The target was the head-to-tail stopper from Bifidobacterium.

Target sequence: MERIDVYRGEATEDEDGNRVQGPLELVASFDGLVAPVSTPETPSESSSGVVVDHAVYIRGDEPTGILDTDVIGVRGRRVPVDGVPAVWRDVHGRHVGDVVTVKLREG

Starting minibinder sequence: SPYTERDRRLIRVAIRKARELIREYEGDPEKRVIVANLRIKLRVLREALRRKIPFEMALFLIAQQQKREVGELYTVGPKEVEREADAQ

Predicted complex (target, then binder):
Amino acid sequence: MERIDVYRGEATEDEDGNRVQGPLELVASFDGLVAPVSTPETPSESSSGVVVDHAVYIRGDEPTGILDTDVIGVRGRRVPVDGVPAVWRDVHGRHVGDVVTVKLREG
Amino acid sequence: SPYTERDRRLIRVAIRKARELIREYEGDPEKRVIVANLRIKLRVLREALRRKIPFEMALFLIAQQQKREVGELYTVGPKEVEREADAQ
Repeated sequence: MERIDVYRGEATEDEDGNRVQGPLELVASFDGLVAPVSTPETPSESSSGVVVDHAVYIRGDEPTGILDTDVIGVRGRRVPVDGVPAVWRDVHGRHVGDVVTVKLREG
Repeated sequence: SPYTERDRRLIRVAIRKARELIREYEGDPEKRVIVANLRIKLRVLREALRRKIPFEMALFLIAQQQKREVGELYTVGPKEVEREADAQ
């Protein structure tokens, strides 16, 4: 289990009416499990490593409220949510956890 | 996290509960998707027991496989599995 922080910027509009995100603020923290989704192809590459999709699983009775526009604090990094968060349910349809994908550098 | 005896108990309880639900639901056409999810879960849990994969990681692997094969995510409630495994 690892500490997972969620950062969010206030939705605002620029002078042309386009939606923009304001400064990031910490809005929530959870304990979660972080694991790669795919096998890295070349783990011995440069000091930068390779970028690999990771699943962040946050178990709980209540939805986390993480948005696809949020930024995830994990392993000392701040990375945007990749794609749309998925919901994991039990056989009765009750919430079990949220699964959020992020891209992390391996190496 | 290293694999512990608690992980082994959790996985075994989860396997038993999944088998019980499959047996209960497999004759009900309205439960076909749930049964498909439970069979995937059972397959992954058996592999996790064999390879000594920690229970929480096994849950992630189940979700990933269910999403690939069925496109919907269902599981046995992990709280009930944990309660029973810890009572042993």

All structures and effects on binding described here came from computational prediction, not from laboratory tests.

## Step 1: L73D/G77Q

Relative to the parent sequence, initially the starting design, L73D/G77Q gave a poorer predicted binder. Both mutations made a binder loop more polar, but neither sequence could be placed reliably on the target, so contacts offered no explanation.

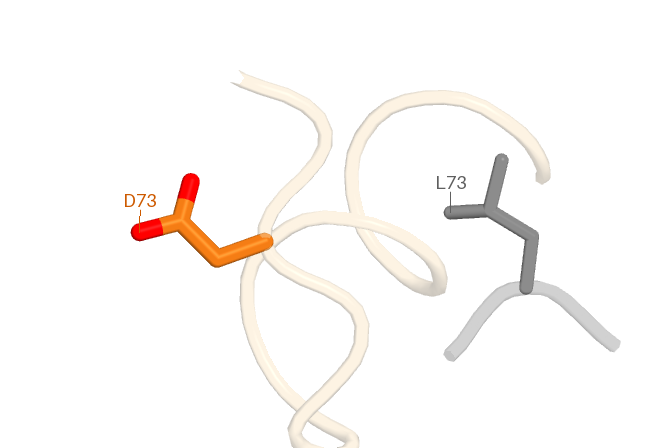
L73D, with the old binder overlaid on the new pose, the old side chain gray and the new one orange; target residues, blue in close-ups, were too distant to draw. Throughout, dashed lines are the polar contacts of just the one model drawn; the description keeps to bonds found in a majority of the models.

## Step 2: E56L/L73I/T75Q

E56L/L73I/T75Q seemed to hurt predicted binding. It removed a negative charge from binder helix 3 and reshaped two loop side chains, and the binding mode remained uncertain.

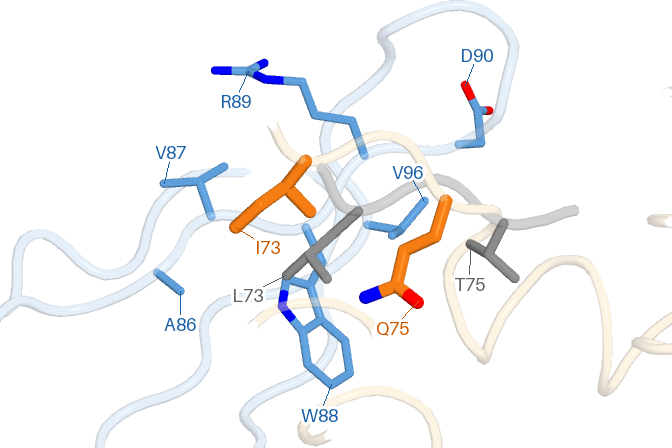
T75Q and L73I with target Ala86, Val87, Trp88, Arg89, Asp90 and Val96.

## Step 3: I34L/L73R

Against the parent sequence, I34L/L73R lost on predicted affinity. A conservative exchange in binder helix 2 and a positive charge in the loop yielded no dependable pose to interpret.

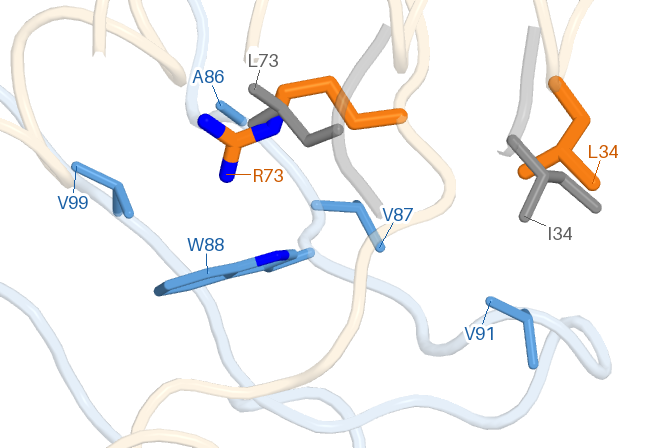
L73R and I34L with target Ala86, Val87, Trp88, Val91 and Val99.

## Step 4: E56D/L73A

E56D/L73A lowered predicted affinity. It shortened an acidic side chain in binder helix 3 and a hydrophobic one in the loop, again without a credible interface.

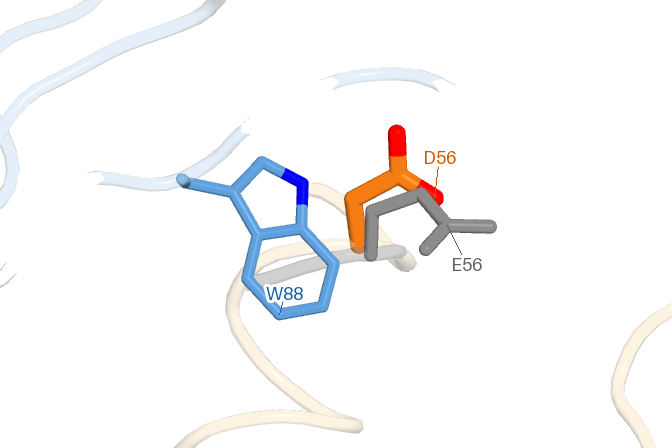
E56D near target Trp88, with the old binder overlaid on the new pose.

## Step 5: T75S

For T75S, the computed change in binding was a decrease. The binder loop lost only a methyl group, and the unresolved pose left the reason unknown. The starting design remained the parent sequence.

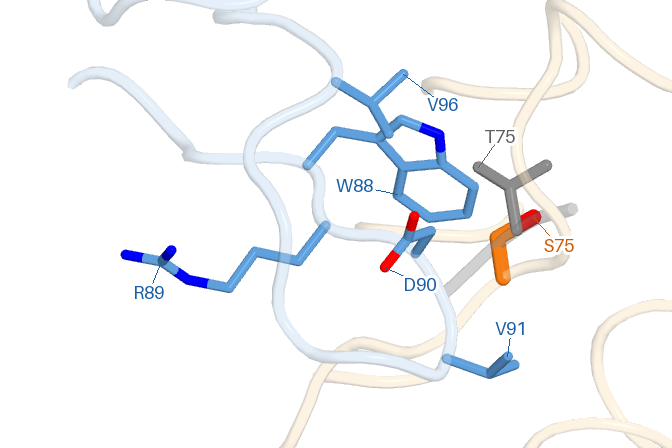
T75S with target Trp88, Arg89, Asp90, Val91 and Val96.

## Step 6: F60A/Q64A

With F60A/Q64A, predicted binding was improved, and both mutations were carried forward. A defined pose emerged, in which binder Ala60 rested against target Leu33 and Tyr57 while binder Ala64 grazed target Val37 and Ala55. Smaller side chains may have let helix 3 settle against the target's strands, although the two contributions were not separated.

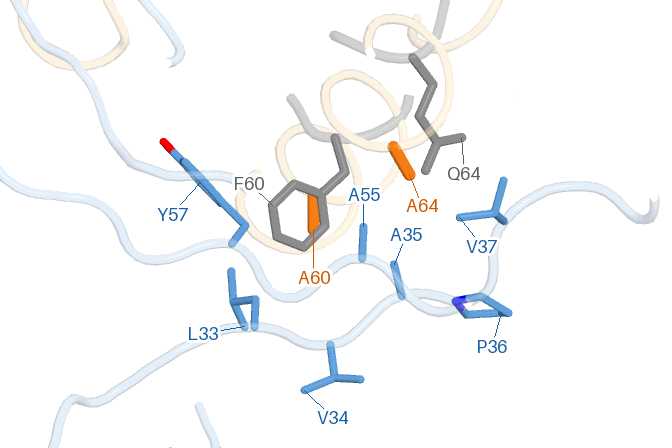
F60A and Q64A with target Leu33, Ala35, Val37, Ala55 and Tyr57.

## Step 7: A36E/L73M/G77D

A36E/L73M/G77D made a much better predicted binder and became the parent sequence. Binder Glu36, like the alanine before it, had no persistent target contact. Met73 in the binder loop kept leucine's contacts with target Trp88 and Val99 and its backbone hydrogen bond to Arg89, but no longer touched Ala86. Where binder Gly77 had brushed target Asp90, Asp77 lay against target Val96, despite the nearby like charge of Asp90.

Binder Ile34, Glu56 and Met57 also gained contacts with target Val91, Leu33 and Ala35, respectively, while some others were lost. The binder may have seated better overall, but no single mutation could be credited.

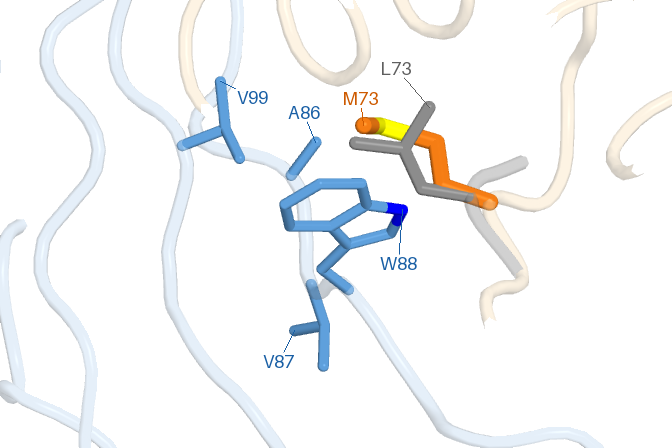
L73M with target Ala86, Val87, Trp88 and Val99.

## Step 8: I62L

I62L appeared to help predicted binding and was retained. Both side chains lay against target Trp88, and binder Tyr25 lost contact with target Val91, so the contacts did not explain the gain. Leucine, unbranched at the β-carbon, may have suited helix 3 or the indole surface better.

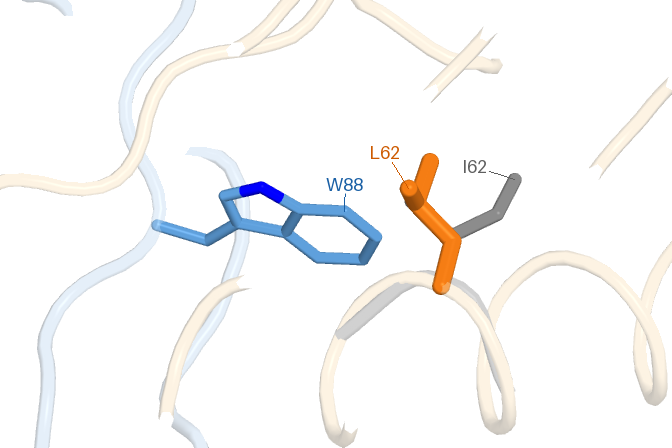
I62L with target Trp88.

## Step 9: E56M/L62F/A64V

E56M/L62F/A64V lost to the parent sequence by a wide margin on predicted affinity. Binder Met56 kept the contact with target Leu33 and added Tyr57, but gave up glutamate's salt bridge to Arg59. The bulkier binder Phe62 and Val64 still touched target Trp88 and Val37, respectively, while binder Gln66 disengaged from Trp88. Charge loss, crowding or both could have been responsible.

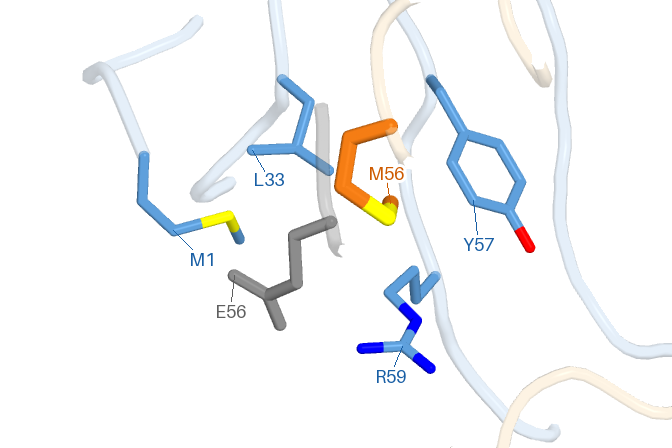
E56M with target Met1, Leu33, Tyr57 and Arg59.

## Step 10: P78Y

P78Y sharply lowered predicted affinity. In binder helix 4, tyrosine only skimmed target Tyr57, Arg59 and Val96, as proline had. The salt bridge from binder Glu56 to target Arg59 disappeared, as did the contact of binder Leu61 with target Ala35. Proline's rigidity may have helped position the neighboring segments.

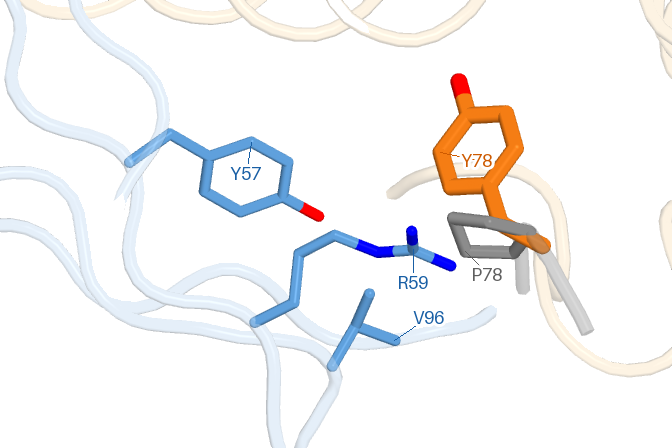
P78Y with target Tyr57, Arg59 and Val96.

## Step 11: E56I/L62V

The computed effect of E56I/L62V was a decrease in binding. Binder Ile56 still touched target Leu33 but could not pair with Arg59, and the shorter binder Val62 stayed against target Trp88. The lost salt bridge was a plausible cause, as was placing two β-branched residues in helix 3.

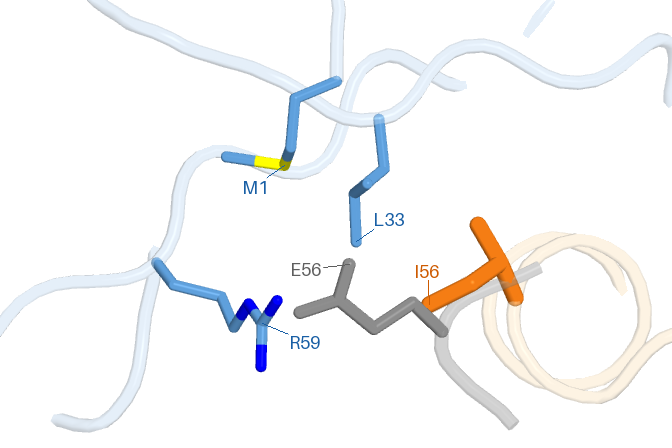
E56I with target Met1, Leu33 and Arg59.

## Step 12: I34V/L59F

In the I34V/L59F variant, predicted binding was severely impaired. Binder Val34 preserved the contact with target Val91, whereas binder Phe59 kept target Trp88 but lost Tyr57. The backbone hydrogen bond between binder Thr75 and target Val91 also disappeared, suggesting a disturbed loop pairing that could not be assigned to either mutation.

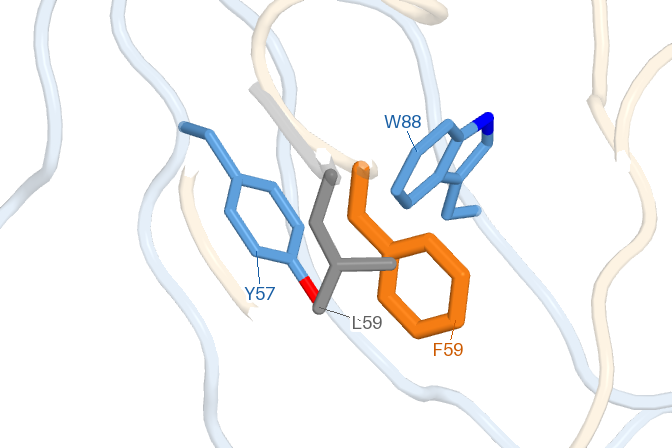
L59F with target Tyr57 and Trp88.

## Step 13: L59F/M73W

L59F/M73W gave a poorer predicted binder than the parent sequence. This time binder Phe59 retained both target Tyr57 and Trp88. Binder Trp73 kept methionine's interactions with target Trp88 and Arg89 and added a backbone hydrogen bond to Val87, but lost Val99. Binder Gln66 and Lys67 also separated from target Trp88 and Val99, respectively, so the larger rings may have favored loop pairing at the expense of helix packing.

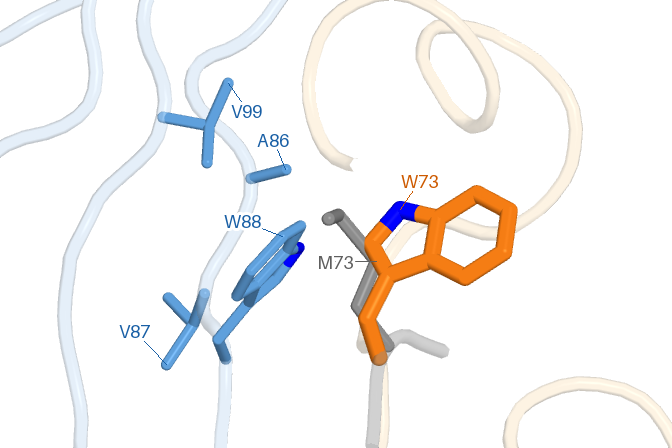
M73W with target Ala86, Val87, Trp88 and Val99.

## Step 14: R68G

R68G seemed to hurt predicted binding badly. Binder Arg68 had leaned on target Val37, whereas glycine made no lasting contact, and the salt bridge from binder Glu56 to target Arg59 was lost too. Glycine probably both removed packing surface and loosened helix 3.

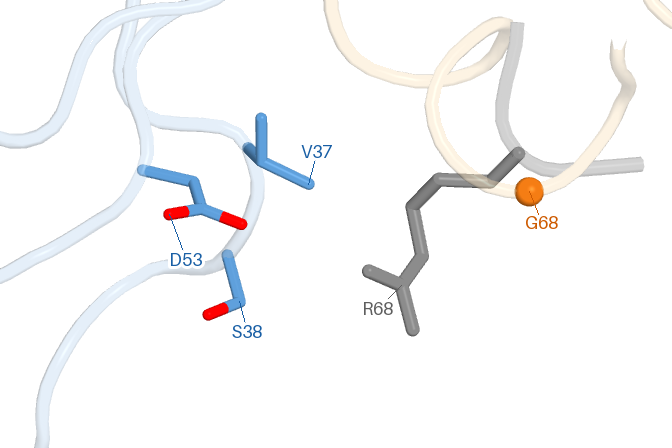
R68G with target Val37, Ser38 and Asp53.

## Step 15: Q66L

Q66L won against the parent sequence on predicted affinity and was adopted. Binder Gln66 had both touched and hydrogen-bonded to target Trp88. Leucine kept only the nonpolar contact, while the backbone of binder Tyr74 gained a hydrogen bond to Trp88. Binder Ala63 also reached target Tyr57. A hydrophobic side chain apparently suited the indole, with the loop supplying a polar partner instead.

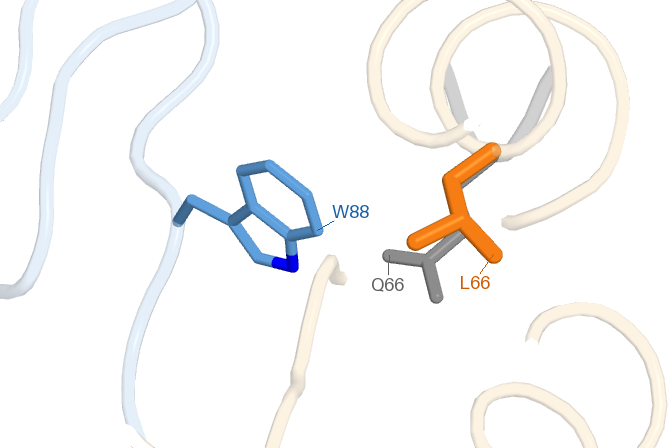
Q66L with target Trp88.

## Step 16: L62P

L62P greatly reduced predicted affinity. Proline still touched target Trp88, but binder Leu61 lost target Ala35, and binder Lys67 lost both its contact with target Val99 and its hydrogen bond to Thr101. Lacking a backbone amide hydrogen, proline probably distorted helix 3.

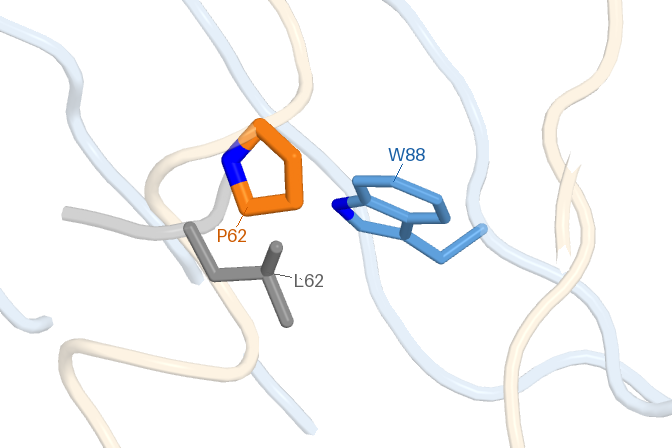
L62P with target Trp88.

## Step 17: A64I

For A64I, the computed change in binding was a large decrease. Alanine had touched only target Val37, whereas isoleucine also reached Ala35 and Ala55. However, binder Leu61, Ala63 and Lys67 lost target Ala35, Tyr57 and Val99, respectively. The added bulk may have wedged helix 3 out of position, consistent with the poorer results for glutamine and valine here, although those comparisons involved other mutations.

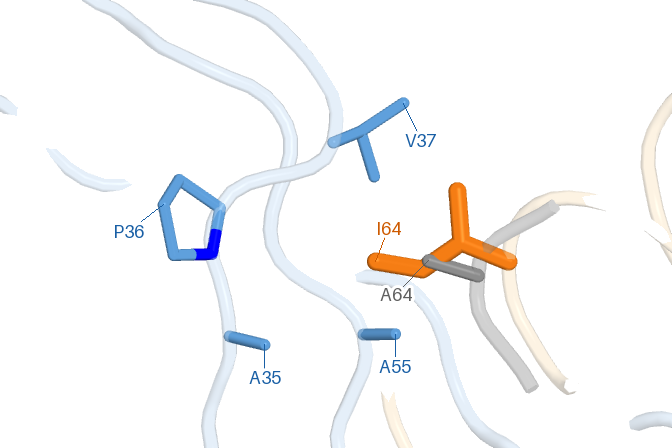
A64I with target Ala35, Pro36, Val37 and Ala55.

## Final design and target preferences

The best design came from step 15 and carried A36E/F60A/I62L/Q64A/Q66L/L73M/G77D. It had a confidently modelled interface and far better predicted binding than the starting design.

Final sequence: SPYTERDRRLIRVAIRKARELIREYEGDPEKRVIVENLRIKLRVLREALRRKIPFEMALALLAAQLKREVGEMYTVDPKEVEREADAQ

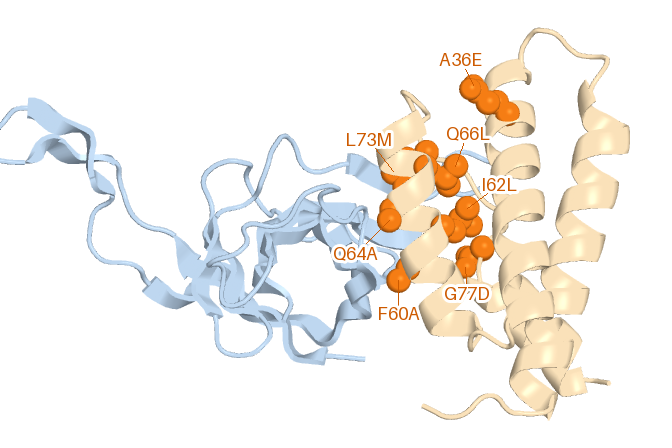
The final complex, with the target pale blue, the binder pale orange and side chains differing from the start shown as orange spheres.

The predictions favored a helix lying close against the target's hydrophobic strands, with an adjoining loop paired through its backbone to target Arg89 and Val91. Target Trp88 was central and was best served by flexible nonpolar side chains: binder Leu62, Leu66 and Met73. Alanine was favored at binder position 64, facing target Val37, and accompanied it at position 60, facing Leu33.

Around this core, the preferred design kept binder Leu21, Tyr25 and Ile34 against target Val91, and Leu59 and Leu61 against target Tyr57 and Ala35. Long binder side chains, Lys67 and Arg68, covered target Val99 and Val37, with Lys67 also hydrogen-bonding to target Val84 and Thr101. Binder Glu56 and Glu82 paired with target Arg59, and binder Lys79 with target Asp61.

The predictions disfavored bulk at binder position 64, proline at 62, glycine at 68 and tyrosine in place of Pro78. Less certainly, since they were tried only in combination, they also disfavored replacing Glu56 with a nonpolar residue and introducing aromatic rings at binder positions 59, 62 and 73.